# Side-chain swaps in a minibinder against a Rieske domain protein

The target is a Rieske 2Fe-2S domain-containing protein from Myxococcota.

Target sequence: MTWHAVAKVGDVKRGDVLAVAVAGTDIVVGLDGDRYFATQRKCVHRGGDLVEGIISRGHIICPQHGWRFSTETGKTPEPSELCLVTYAVRVVEERIEVELKEGSECPPSA

Starting minibinder sequence: NPFLRGYAERMIPVYRRVVRESDNEELSSIARKLVRSNERYLSGEISEEKYVPRHRVFDGVFQLILAAQ

Predicted structure:
Amino acid sequence: MTWHAVAKVGDVKRGDVLAVAVAGTDIVVGLDGDRYFATQRKCVHRGGDLVEGIISRGHIICPQHGWRFSTETGKTPEPSELCLVTYAVRVVEERIEVELKEGSECPPSA
Amino acid sequence: NPFLRGYAERMIPVYRRVVRESDNEELSSIARKLVRSNERYLSGEISEEKYVPRHRVFDGVFQLILAAQ
């Protein structure tokens, strides 16, 4: 299991998202309140770009159709089995690090 | 659509004032995105078809936060 440095704490403003390519994977890193999170960049609903989305109340919200996904679990309140892949995030000495797990899977929505 | 363009122009200073003056960081963050979205529409960078659903999402969240204050 390998942690990748993707940004510094000052690079991500509260409520905003940053796009990063990590080991060939496109992700976004965001700050939801005081908690950093990371998800896949492309929305699973219809391919909207989550870097252009908004963060509200524990969810990242895709700008294309307004689908919301938990920043913690990737689950959506929409009646769908779709979920957004999330990645573990930590802060070490002002570095934001993300863990890309081999074979990572989105949790089951139900 | 001159009505939609007029609306988009009028709302920019409203959202900018929120960016400058609000103590609510969630509200300020969304207001910045609203300014940017309206500017991109007015400049022609994004079409009406892209702008309208995006604006509905962003302004919808903006209004919910305002109502919850």

All structures and binding effects here are computed predictions, not experimental measurements.

## Trial 1: I65V

Binder I65, on helix 3, only grazes target R57. Should I65V go into the affinity-maturation round? Yes; it is predicted to boost binding, and it is carried forward.

V65 lightly touches target S56 and R57, while binder S29 settles against target G15 and binder V61 against target I61. The smaller side chain may let its neighbors sit closer to the target.

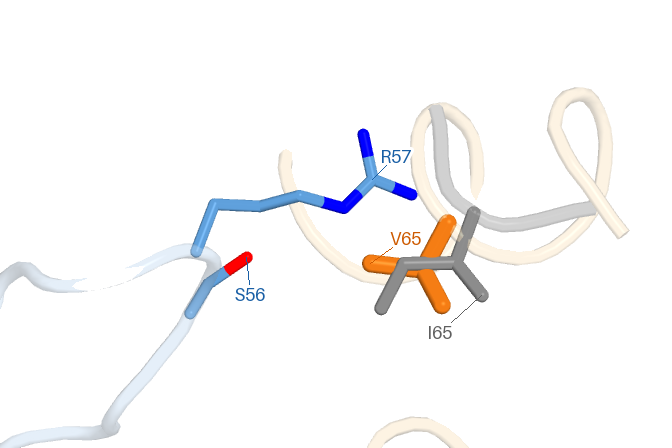
I65V beside target S56 and R57, with the old side chain in gray, the new one in orange and target residues in blue. Dashes in these pictures mark polar contacts in a single prediction; the text counts only contacts that most of the models share.

## Trial 2: L64E

Binder L64, also on helix 3, makes slight contact with target R57. Is the L64E variant worth synthesizing if your goal is tighter binding? Yes; its predicted binding is far better, so the swap joins I65V.

E64 forms salt bridges with target R57 and R68, though binder S29 loses its packing against target G15. A negative carboxylate probably suits these positive arginines much better than a nonpolar leucine does.

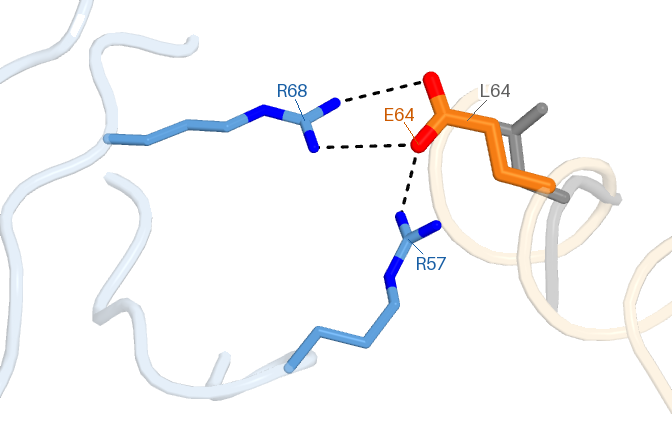
L64E with target R57 and R68.

## Trial 3: E25H

On helix 2, binder E25 forms a salt bridge with target R14. How should the E25H variant be ranked against the best design so far? About level in predicted binding, so E25 stays.

H25 rests against target R14, binder S29 and R32 gain hydrogen bonds to that arginine's backbone, and binder I30 packs against target I54. These contacts may offset the lost salt bridge.

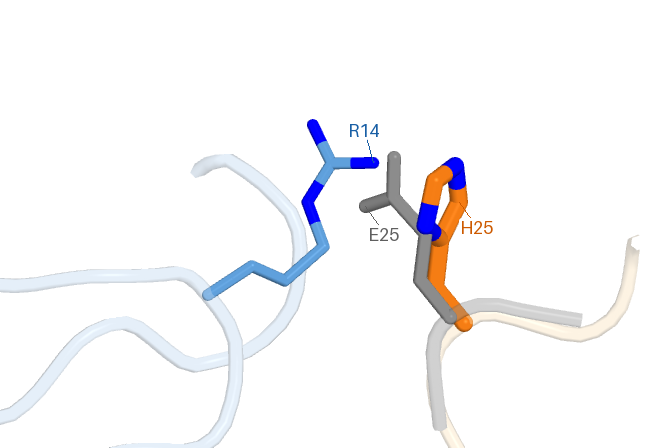
E25H next to target R14.

## Trial 4: Q63F

Binder Q63, on helix 3, has no lasting contact with the target. Does Q63F belong in the affinity-maturation round? No; it is predicted to undermine binding and is dropped.

F63 does not engage the target either, and the only gain is binder I30 packing against target I54. The contacts do not explain the decline.

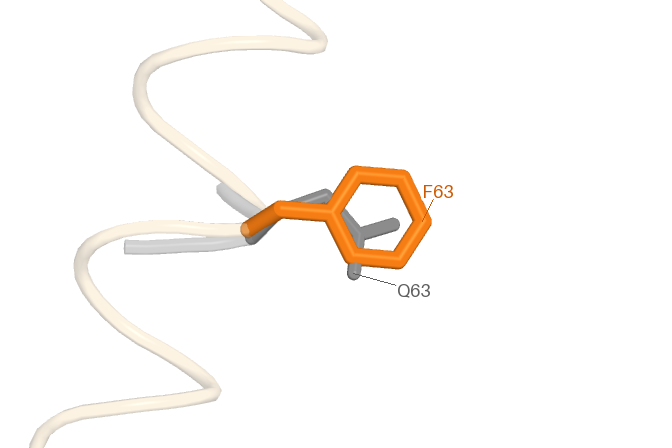
Q63F, with no target residue near enough to draw.

## Trial 5: G60A

Binder G60, on helix 3, also lacks a steady partner on the target. Is G60A worth making for tighter binding? Probably not; computed binding looks unchanged, and G60 stays.

A60 finds no partner either. Alanine generally favors a helix more than glycine does, but no benefit shows here.

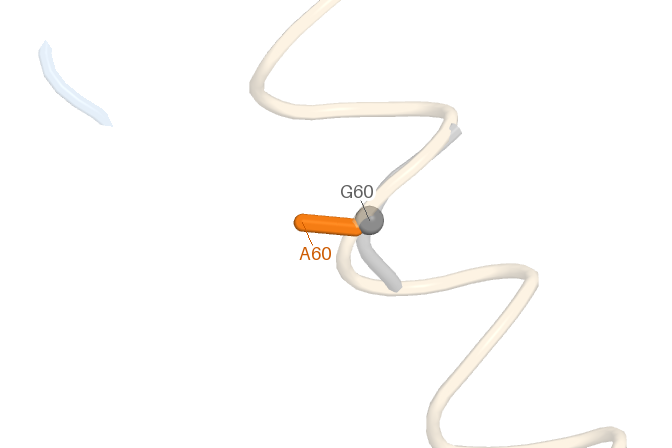
G60A, with no target residue within drawing range.

## Trial 6: E25Q

E25Q puts a neutral amide in place of the helix 2 carboxylate that pairs with target R14. Where should this variant rank against the best design so far? Roughly level, by prediction, and it is not adopted.

Q25 only brushes target R14. Together with E25H, this suggests that the salt bridge adds little, perhaps because water competes for the charged groups.

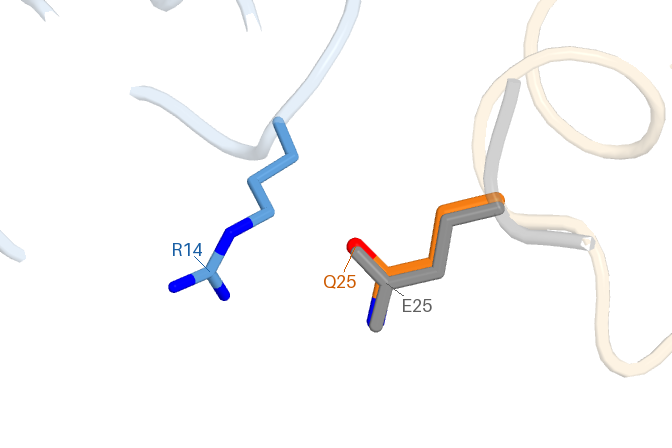
E25Q beside target R14.

## Trial 7: R40V

Binder R40, on helix 2, makes a salt bridge with target E52. Should R40V go into affinity maturation? It is optional; modelled binding seems unaffected, and R40 remains.

V40 has no persistent target contact. Binder R54 also pairs with target E52, which may make the bridge from position 40 dispensable.

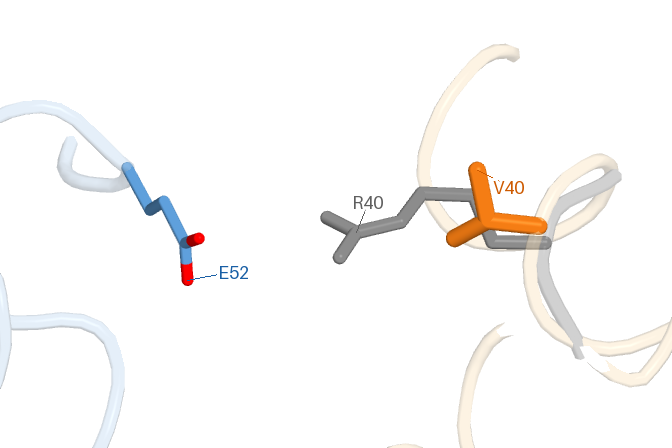
R40V with target E52.

## Trial 8: P53I

Binder P53, on helix 3, lightly touches target P63 and Q64. Is P53I worth synthesizing for a tighter complex? No; it is expected to bind worse, so the proline stays.

The new isoleucine lies against target Q64, and binder I30 against target I54. These gains do not account for the result, though proline may help set the local shape of the helix.

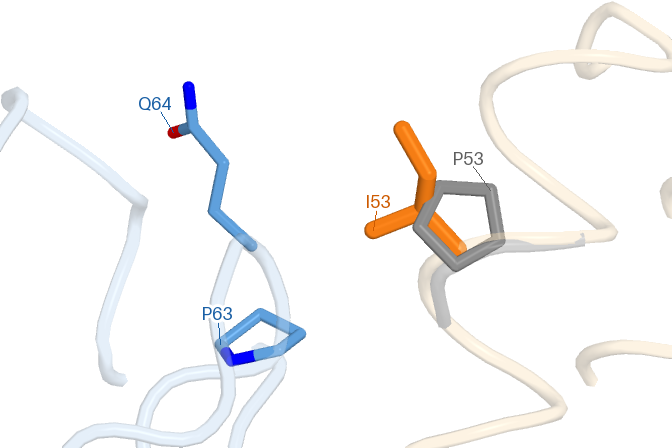
P53I near target P63 and Q64.

## Trial 9: S29Q

In the best design so far, S29 on helix 2 just skims target R14 and G15. How should S29Q rank against that design? Level with it in computed binding, so serine is retained.

Q29 makes a hydrogen bond to the backbone of target R14. The cost of ordering a longer side chain and displacing its water may cancel the gain.

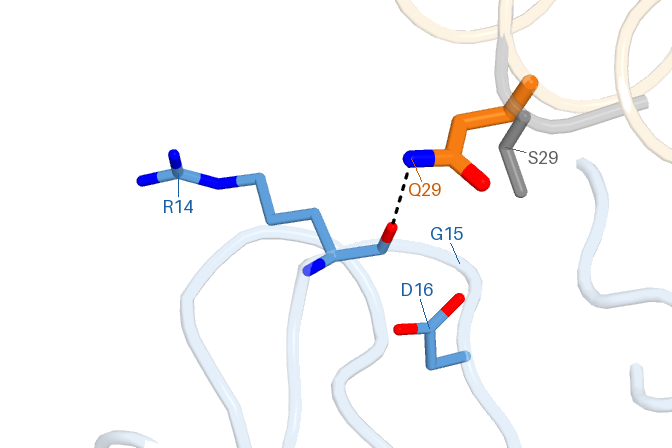
S29Q with target R14, G15 and D16.

## Trial 10: E26H

Binder E26, on helix 2, rests against target S56 and hydrogen-bonds to it and to the backbone of target R57. Should E26H enter the maturation round? No; it is predicted to weaken binding and is left out.

H26 keeps the contacts with target S56, and binder I30 gains packing against target I54, but the backbone bond is gone. That bond, or a negative charge near target R57, probably matters.

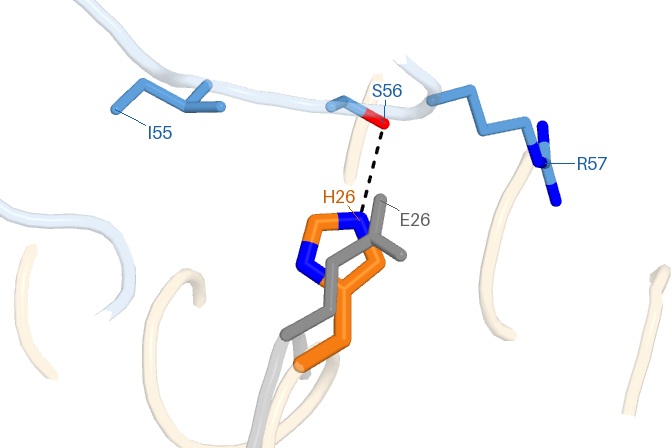
E26H beside target I55, S56 and R57.

## Trial 11: E64Y

Binder E64 reaches from helix 3 to form salt bridges with target R57 and R68. Would E64Y be worth making to tighten binding? No; the prediction is that it binds worse, and E64 stays.

Y64 leans against target R57, but the salt bridges disappear. An aromatic ring against an arginine apparently cannot replace charge pairing here.

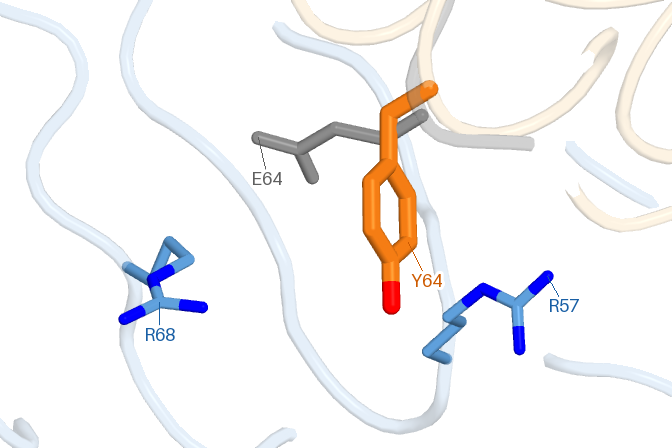
E64Y with target R57 and R68.

## Trial 12: K33R

Binder K33, on helix 2, hydrogen-bonds to the backbone of target G53 and lies along target I54. Where does K33R rank relative to the best design so far? Below it in predicted binding, so the swap is dropped.

R33 keeps those contacts and also bonds to the backbone of target V51, while binder I30 packs against target I54. The contacts alone do not explain the loss, but a bulky charged group may be costly to fit here.

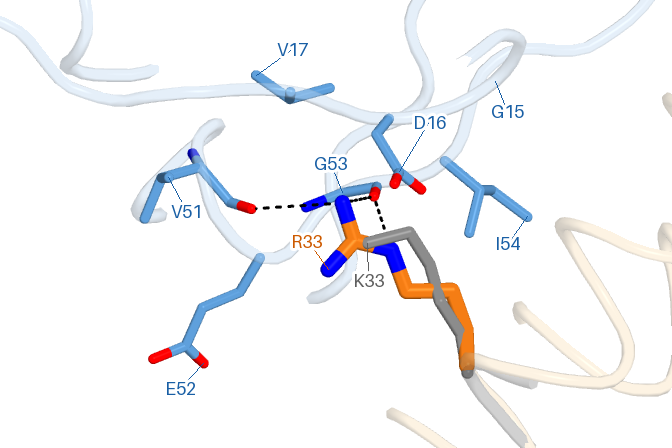
K33R among target residues including V51, G53 and I54.

## Trial 13: V61Y

Binder V61, on helix 3, nestles against target I54 and I61. Should V61Y go forward into affinity maturation? No; it is expected to undermine binding, and valine stays.

Y61 keeps these partners and adds target S56, and binder S29, I30 and K33 also gain contacts. However, binder E64 loses its salt bridge with target R68, which suggests that the large ring disturbs a more valuable interaction.

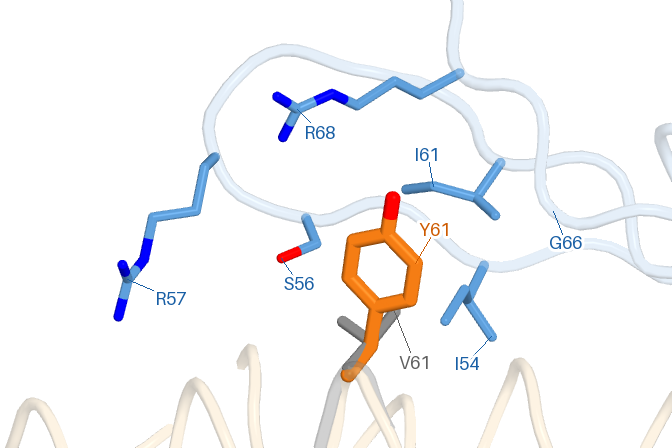
V61Y with target residues including I54, S56, I61 and R68.

## Trial 14: I30M

In the best design so far, I30 on helix 2 has only glancing contact with target I54. Is I30M worth synthesizing if you want tighter binding? No; it is predicted to bind far worse and is rejected.

M30 holds no steady target contact. Binder E26 and K33 also lose their hydrogen bonds to the backbone of target R57 and G53, respectively. The branched isoleucine may seat helix 2 in a way that flexible methionine cannot.

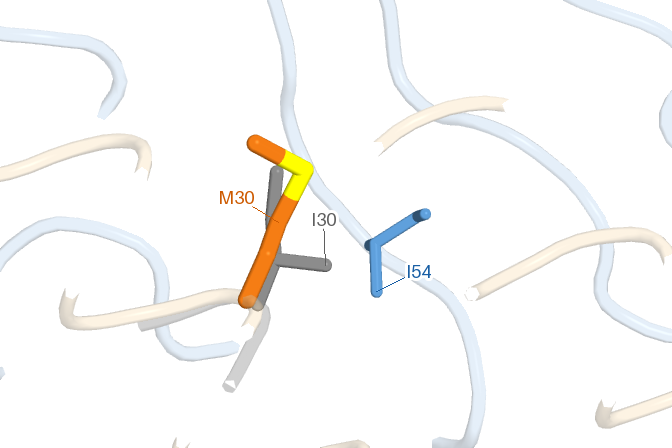
I30M next to target I54.

## Trial 15: E64Q

E64Q keeps the shape but removes the charge of the helix 3 residue that pairs with target R57 and R68. How should it rank against the best design so far? Lower in modelled binding, so E64 is kept.

The salt bridges give way to a backbone hydrogen bond between binder Q64 and target R57, and binder I30 gains packing against target I54. With leucine, tyrosine and glutamine all trailing glutamate, negative charge is the likely requirement.

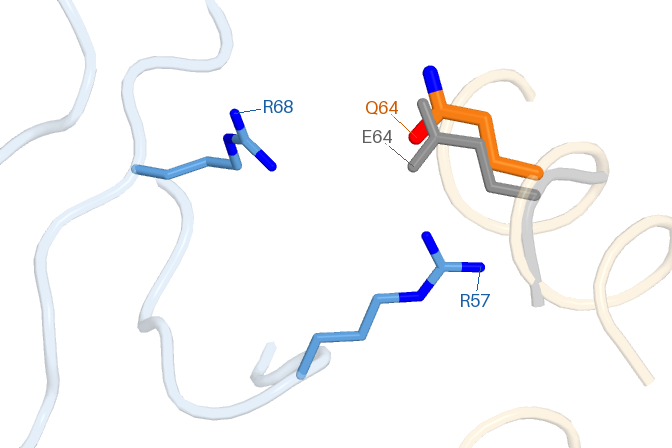
E64Q beside target R57 and R68.

## Trial 16: K33A

K33A shortens the helix 2 lysine that bonds to the backbone of target G53 and rests on target I54. Should it go into the affinity-maturation round? Yes; it is predicted to boost binding and is carried forward with I65V+L64E.

A33 loses the hydrogen bond and only grazes target I54. Binder S29, I30 and R32, however, now pack against target G15, I54 and K13, respectively. Removing a long, charged side chain may let helix 2 settle closer, which also fits the K33R result.

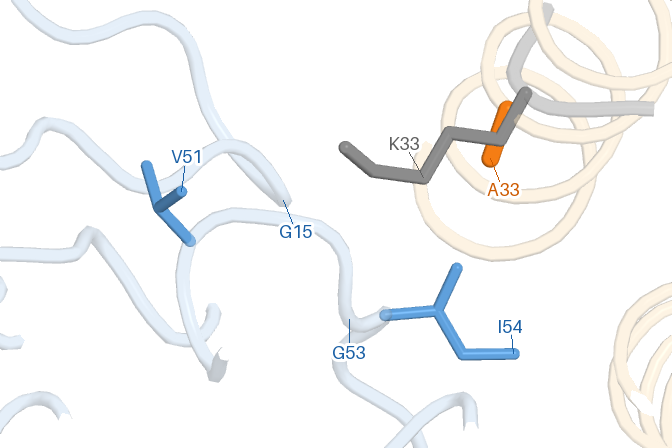
K33A with target G15, V51, G53 and I54.

## Trial 17: V61F

V61F places a nonpolar ring where the helix 3 valine meets target I54 and I61. Is this variant worth synthesizing for tighter binding? No; its computed binding is worse, so V61 remains.

F61 contacts the same isoleucines and also target R68, which loses its salt bridge with binder E64. As with tyrosine, the ring seems to crowd the neighboring charge pair.

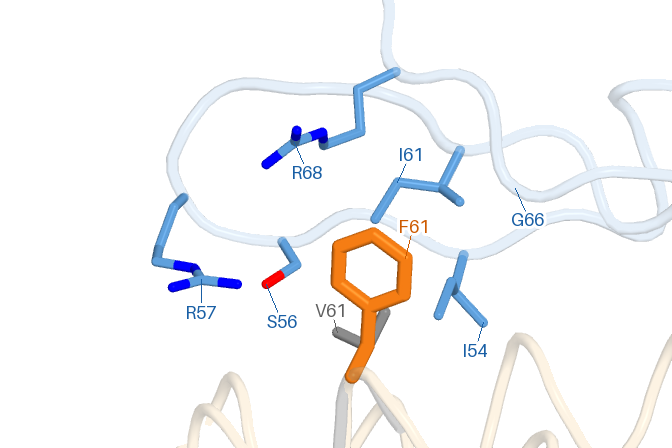
V61F among target residues including I54, I61 and R68.

## The resulting design

The best design overall is K33A+L64E+I65V. It is predicted to bind far better than the start, and its interface is modelled with confidence.

Final sequence: NPFLRGYAERMIPVYRRVVRESDNEELSSIARALVRSNERYLSGEISEEKYVPRHRVFDGVFQEVLAAQ

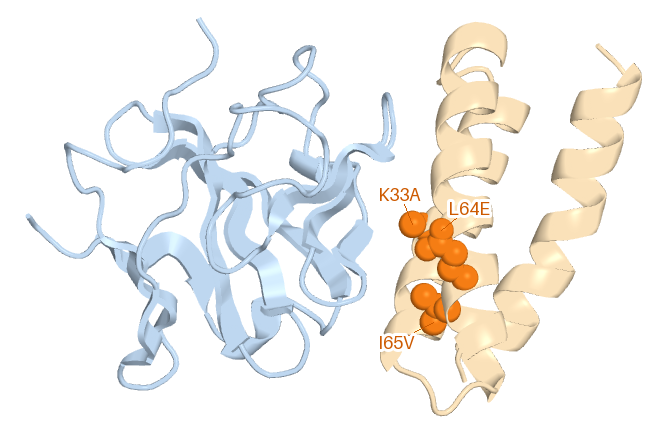
The whole final complex, with the target in pale blue, the binder in pale orange and the side chains changed by K33A+L64E+I65V as orange spheres.

## What this target wants from a binder

The predictions favor a compact nonpolar center flanked by well-placed acidic residues. Binder I30, F58 and V61 gather around target I54, with isoleucine preferred to methionine at position 30 and valine to aromatic rings at 61. Glutamate suits binder position 64, facing target R57 and R68, and position 26, facing target S56 and the R57 backbone. Smaller side chains do better at binder positions 33 (alanine) and 65 (valine).

The salt bridges from binder E25 and R40 each appear dispensable. Binder R32, R54, V57 and F58 also line the interface, but no swap tests them.

The predictions argue against removing the charge at binder position 64 or crowding it from 61. They also disfavor histidine at 26, arginine at 33, isoleucine at 53 and phenylalanine at 63. Added contacts often bring no predicted gain, so judge each swap by its effect on neighboring residues too.